# Tracing replacements in a minibinder against a DUF6917 protein

The target was a DUF6917 domain-containing protein from unclassified Candidatus Bathyarchaeota.

Target sequence: MSKSPYDTTKITPSLYGNRSPVEGKVVAILHVSFKDRGLKLIDTKSRAVLRHEIHEIMITDEKKAAPGGGADRVAAVAFFEITRGGLIVTGDAVTAAGHKIGDLVGYDENHMPNHLGIILYAPTLDEPTLAVGDKIAFRRPN

Starting minibinder sequence: SFFQEFYELWDQVRDPGLKQALQKAWQDWLRDIAEVAQGGLNEEELEKAREKFKDDVQEVLKQFQ

Every structure and every change in binding described here was predicted by a computational model, and none was measured.

## Trial 1: I33L

The replacement I33L, in the binder's second helix, was predicted to be tolerated. Isoleucine had rested against target V27, and leucine reached target A28 and F79 as well. The wider hydrophobic contact brought no evident advantage, so the starting design remained the incumbent, the best design so far.

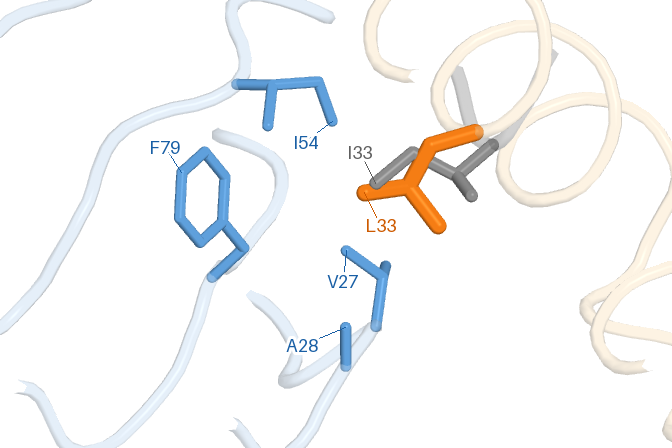
I33L is shown with the old side chain in gray, the new one in orange, and target V27, A28, I54 and F79 in blue. Here and below, any dashes link polar atoms that lie close in one sampled model; the discussion ignores those that don't recur across predictions.

## Trial 2: Y7I and L30V

Together, Y7I in the binder's first helix and L30V in its second underperformed severely in silico and were dropped. Binder Y7 had lain against target V32, F34, E56 and M112, hydrogen bonding to E56, while binder L30 had touched target F79. The variant could not be placed reliably, so its contacts were unknown. Isoleucine lacks tyrosine's ring and hydroxyl, a plausible cause, although the shorter valine may have contributed.

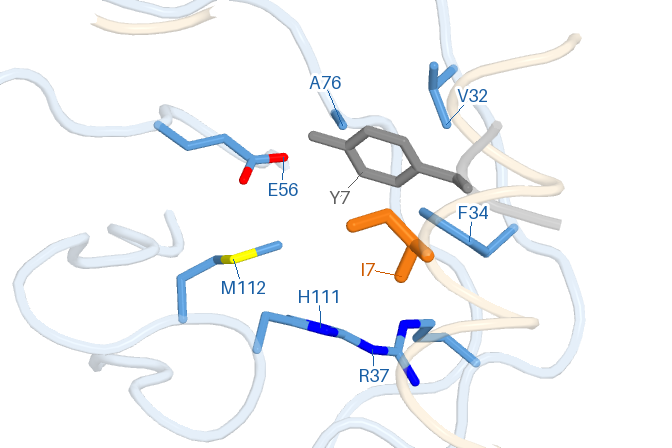
Y7I is shown among target V32, F34, R37, E56 and M112.

## Trial 3: Y7K and A37R

Pairing Y7K with A37R was predicted to be highly damaging, and the incumbent stayed. Binder A37, late in the second helix, had sat against target E81 and made a backbone hydrogen bond to target K25. No dependable complex emerged. Lysine may have been a poor substitute for an aromatic ring, or arginine too bulky for an alanine's place.

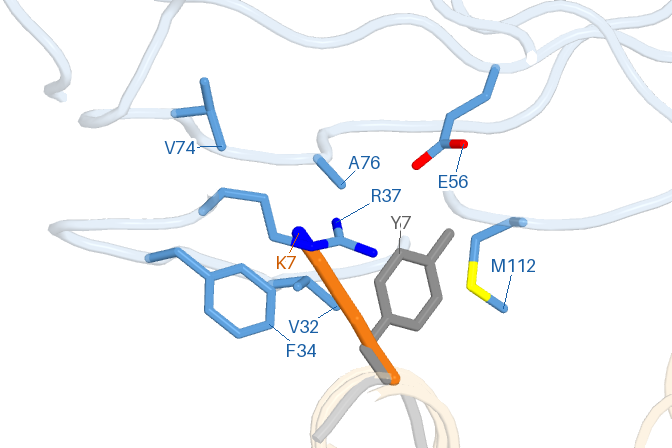
Y7K, laid onto the earlier design's pose, is shown with target V32, F34, R37, E56 and M112.

## Trial 4: Y7H and E8D

The variant carrying Y7H and E8D underperformed by a wide margin in silico and was discarded. Binder E8 had shared target F34 with its neighbor Y7, and with both side chains shortened, the binding arrangement became uncertain. The recurring loss of Y7 suggested that this site needed a large ring with a hydroxyl able to reach target E56, though Y7 had never been replaced alone.

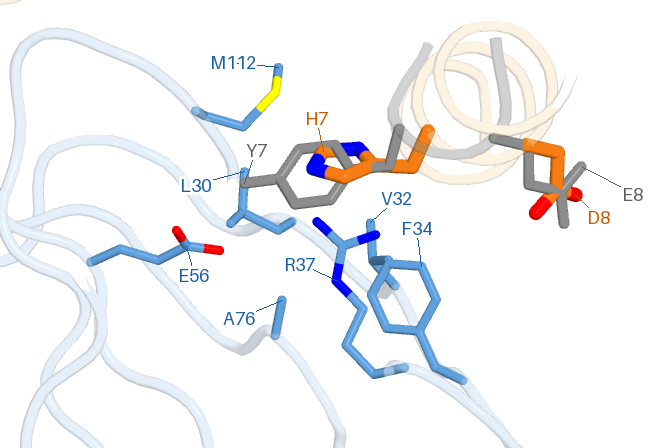
Y7H and E8D are shown near target V32, F34, R37, E56 and M112.

## Trial 5: W26M

W26M, in the second helix, outperformed the incumbent in silico and was carried forward. Tryptophan had contacted target F79, M112, P113 and H115 and hydrogen bonded to the P113 backbone. Methionine kept only target F79 and M112.

Elsewhere, binder Y7 gained contact with target R37, and binder W10 with target H111. Binder S1 lost its hydrogen bond to the target H31 backbone, and binder A37 its contact with target E81. Perhaps a slimmer, flexible hydrophobic residue let the first helix settle better, outweighing those losses.

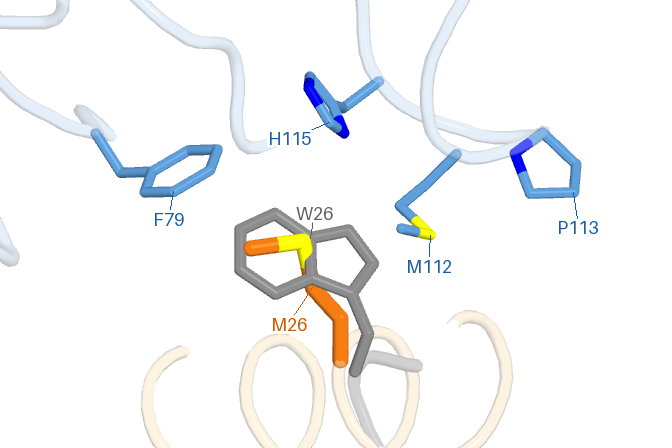
W26M is shown with target F79, M112, P113 and H115.

## Trial 6: R50E

The third-helix replacement R50E was predicted to be severely damaging and was rejected. Arginine had made no persistent contact with the target, yet glutamate left the binder without a reliable placement. The contacts did not explain this, though reversing a charge might have disturbed the binder's fold or its longer-range electrostatics.

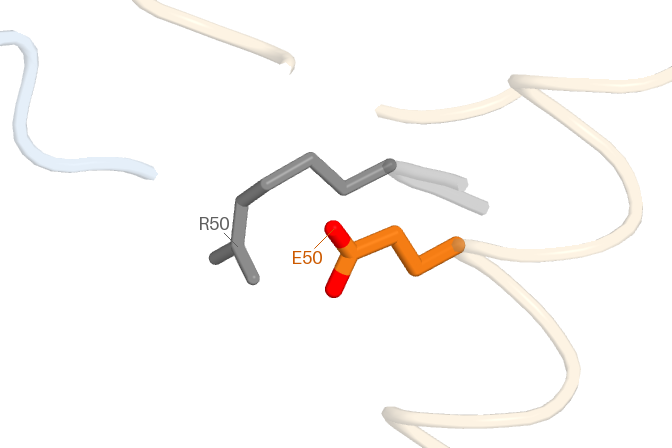
R50E is shown with no target residue close enough to be drawn.

## Trial 7: E8D

On its own, E8D underperformed in silico, so glutamate stayed. It had lain against target F34, which aspartate only grazed. Being one methylene shorter, aspartate probably offered the aromatic ring less surface, a reminder that charged side chains also pack.

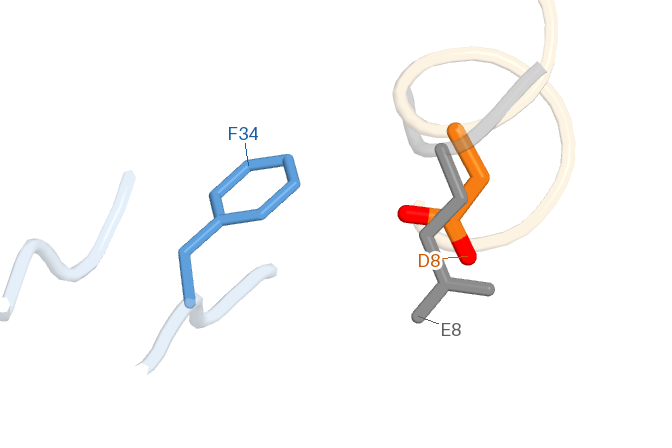
E8D is shown beside target F34.

## Trial 8: S1Y

At the binder's N-terminus, S1Y was predicted to be strongly damaging and was not kept. Serine had brushed target loop residues L30 and H31, whereas tyrosine found no lasting contact, although binder L46 now met target V132. The ring may have been too large to settle beside that loop, but the contacts hardly accounted for so large an effect.

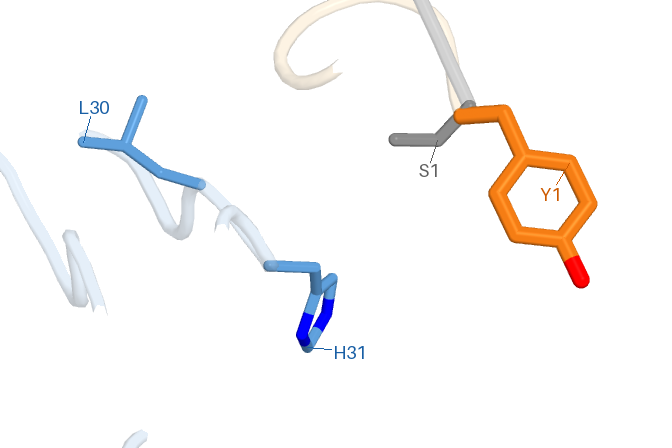
S1Y is shown with target L30 and H31.

## Trial 9: F3Y and L41M

Combining F3Y with L41M gave a design that underperformed in silico, leaving the incumbent in place. In the first helix, tyrosine touched target L30 as phenylalanine had. In the loop after the second helix, methionine added target K25 and V27 to leucine's contact with target V132. These contacts did not explain the decline. A hydroxyl near a nonpolar surface, or methionine's flexibility, could have carried a cost.

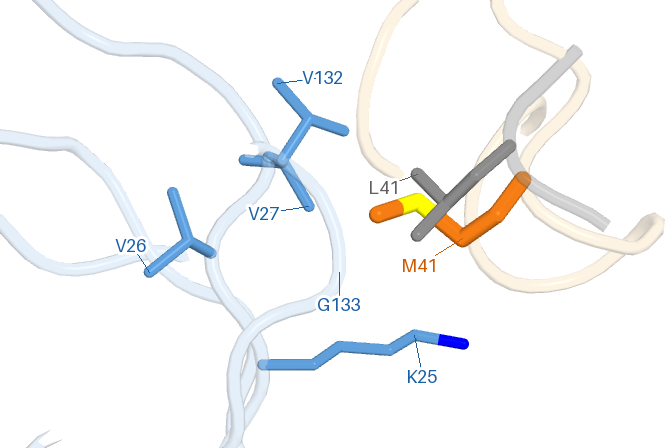
L41M is shown with target K25, V26, V27, V132 and G133.

## Trial 10: L30I and I33L

The second-helix pair L30I and I33L was predicted to be advantageous, and both joined W26M in the incumbent. Binder L30 had touched only target F79, while isoleucine also reached target I54, N114 and H115. Binder L33 kept target V27 and added F79, and binder A37 regained target E81.

Shifting the side-chain branches apparently improved the fit against the target's hydrophobic strands. The neutral result for I33L alone hinted at a role for L30I, but it came from an earlier background, and the two may have cooperated.

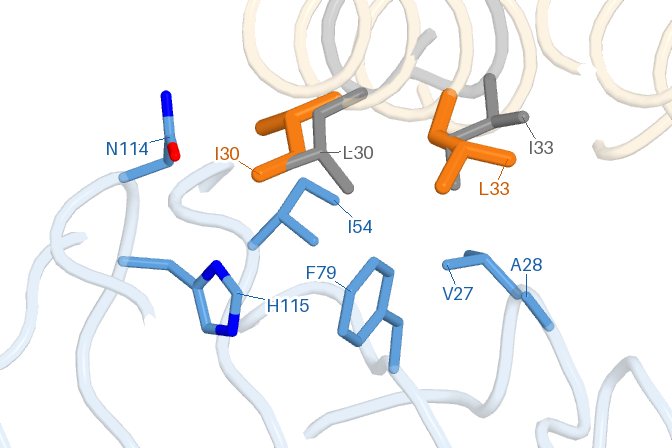
L30I and I33L are shown with target V27, A28, I54, F79, N114 and H115.

## Trial 11: Q4E and A37I

With Q4E and A37I, the binder underperformed drastically in silico, and neither was retained. In the first helix, binder Q4 had touched target V32 and hydrogen bonded to the target S33 backbone. The variant yielded no trustworthy complex. Glutamate cannot donate a hydrogen bond as glutamine can, and isoleucine may have crowded alanine's place beside target K25 and E81. Either could have been responsible.

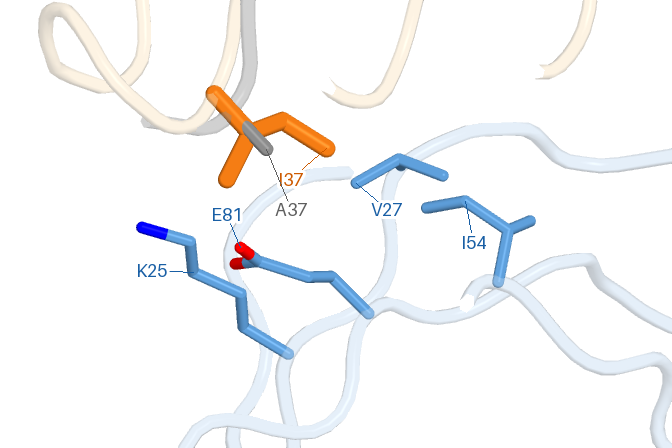
A37I, laid onto the earlier design's pose, is shown with target K25, V27, I54 and E81.

## Trial 12: D11G and G17A

D11G and G17A were jointly predicted to be damaging and were set aside. Glycine removed binder D11's salt bridge to target R37, and binder Y7 lost contact with target R37 and A76. Binder position 17, in the second helix, had no regular partner before or after. The missing charge pair, or glycine loosening the first helix, seemed the likelier cause, though neither replacement was isolated.

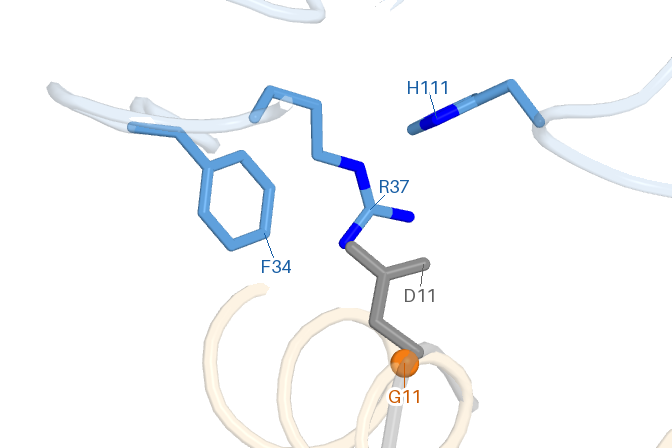
D11G is shown with target F34, R37 and H111.

## Trial 13: Q23D

Q23D, in the second helix, roughly matched the incumbent in silico and did not displace it. Glutamine had touched target N114 and made a backbone hydrogen bond to it, while aspartate merely skimmed target M112. Binder F6 and Y7 also lost target M112, and binder W10 lost its hydrogen bond to the target H111 backbone. Why these losses cost so little was unclear.

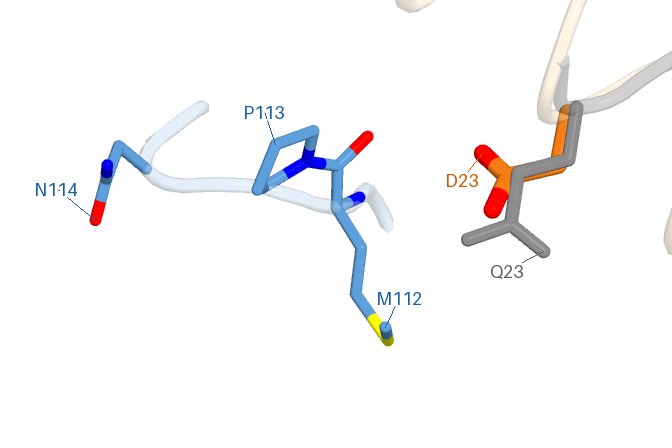
Q23D is shown with target M112, P113 and N114.

## Trial 14: F3V and L46M

The pair F3V and L46M underperformed in silico and went no further. Valine kept target L30 and added V32, while methionine in the third helix firmed up a faint contact with target V27. Binder R50 also gained a hydrogen bond to the target I29 backbone. However, binder Y7, W10 and W29 lost their packing against target A76, P113 and A28, respectively, so the local gains may have come at the expense of the overall fit.

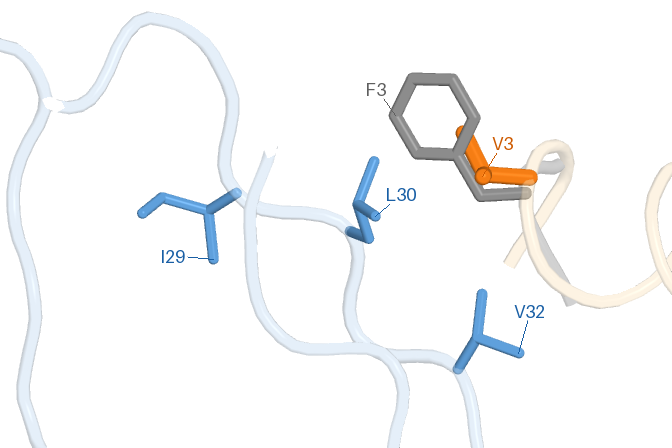
F3V is shown with target I29, L30 and V32.

## Trial 15: Q23K and L46F

Introducing Q23K with L46F was predicted to be very damaging, and the incumbent held. Lysine gave up glutamine's hold on target N114, while phenylalanine settled on target V27 and V132, which leucine had scarcely reached. Binder Y7, W10 and Q27 lost their packing against target M112, P113 and N114, respectively. Since Q23D had shed contacts with that loop harmlessly, lysine's positive charge or phenylalanine's bulk may have mattered more than the losses themselves.

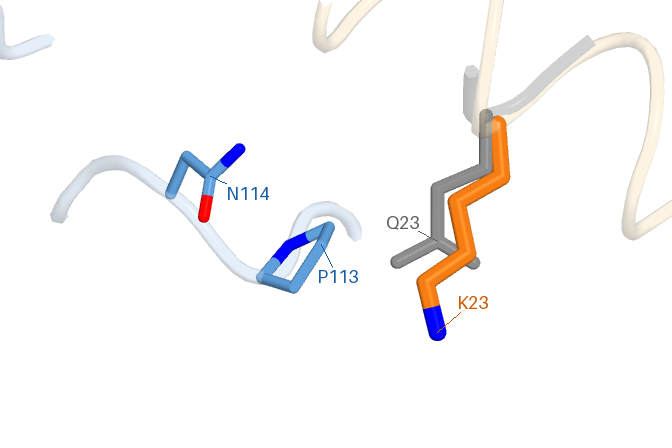
Q23K is shown with target P113 and N114.

## Trial 16: S1N and W29F

S1N combined with W29F outperformed the incumbent in silico, and both were adopted. Where serine had made only glancing contact, asparagine hydrogen bonded to the backbone of target L30 and H31. In the second helix, phenylalanine kept tryptophan's contact with target F79 but not A28. Binder Y7 also lost target A76, and binder I30 lost target H115.

A compact amide suits exposed loop backbone, and a smaller ring may have sat more easily on the strands, but the trial could not apportion the credit.

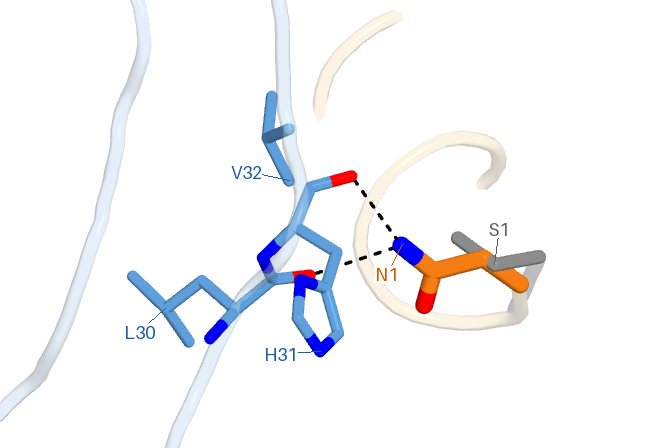
S1N is shown with target L30, H31 and V32.

## Trial 17: E8N and E43L

E8N and E43L were predicted to be tolerated together, leaving the incumbent unchanged. Asparagine weakened the contact with target F34, as aspartate had, and binder Y7 lost target R37. In the third helix, leucine reached target V132, where glutamate had had no stable partner. That hydrophobic gain may have offset the losses, or a neutral residue at binder position 8 may have cost less than aspartate.

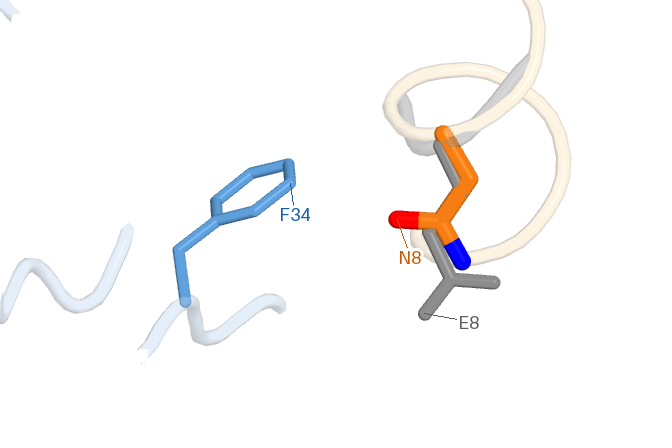
E8N is shown beside target F34.

## Trial 18: Q23D and K52R

The design with Q23D and K52R ran level with the incumbent in silico and was not adopted. Binder Q23 had by now been only loosely touching target P113 and N114, whereas aspartate rested on the former and hydrogen bonded to the latter. Neither residue at position 52, in the binder's third helix, engaged the target consistently. Q23D had thus appeared in neutral variants whether it lost contacts or gained them.

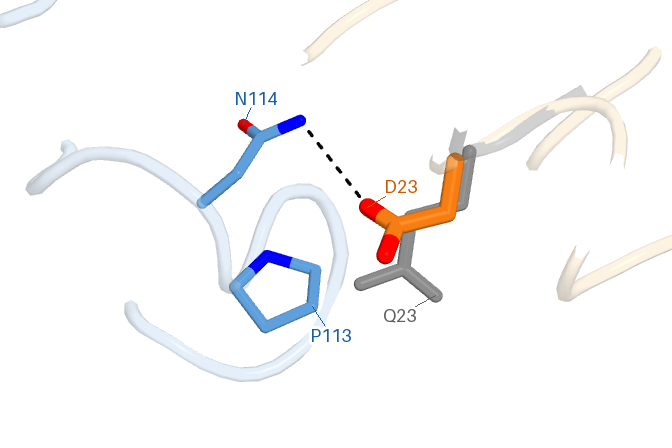
Q23D is shown with target P113 and N114.

## Trial 19: G39A

At the end of the second helix, G39A was predicted to be tolerated, and the incumbent stood. Neither glycine nor alanine made sustained contact with the target, so the added methyl group presumably had little to act on.

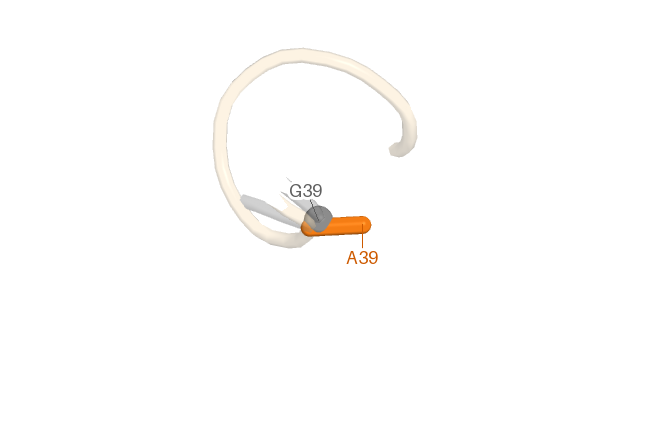
G39A is shown with no target residue close enough to be drawn.

## The overall best: S1N, W26M, W29F, L30I and I33L

The best design carried S1N, W26M, W29F, L30I and I33L. It far outperformed the starting minibinder in silico, and its interface was predicted with confidence.

Final sequence: NFFQEFYELWDQVRDPGLKQALQKAMQDFIRDLAEVAQGGLNEEELEKAREKFKDDVQEVLKQFQ

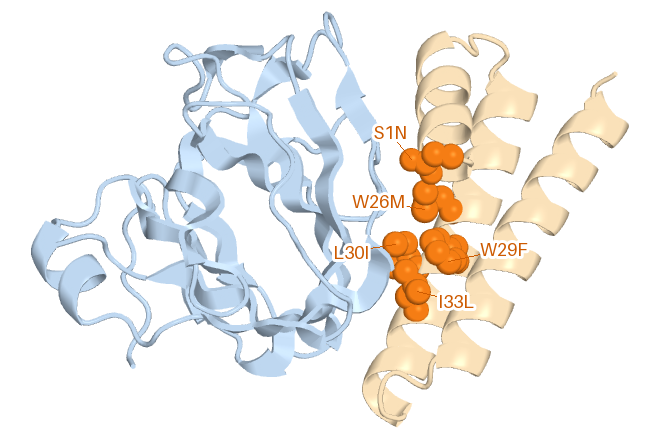
The whole final complex is shown with the target in pale blue, the binder in pale orange, and the side chains that differ from the start as orange spheres.

## What this target wanted from a binder

On the binder's first helix, the predictions favored keeping Y7, whose ring lay among target V32, F34, R37 and M112 and which hydrogen bonded to target E56. Around it, they favored binder Q4 at the target S33 backbone, a long E8 against target F34, an acidic D11 opposite target R37, and F3 on target L30. Of these, only E8 was tested alone. Binder F6 and W10, never replaced, supplied aromatic contacts around target M112.

On the second helix, the predictions favored medium-sized hydrophobic residues over tryptophans, with binder M26, F29, I30 and L33 gathered around target F79 and extending to target V27, I54 and M112. At the edges, the preferred design had a compact polar N1 at the backbone of target L30 and H31, a small A37 beside target K25 and E81, and a hydrophobic L41 on target V27 and V132.

The predictions disfavored tyrosine at binder position 1, aspartate at 8 and charge reversal at 50, along with variants that replaced Y7, removed D11 or enlarged A37. Additional contacts alone were a poor guide to predicted binding, which seemed to depend more on side chains sized to let both helices sit well together.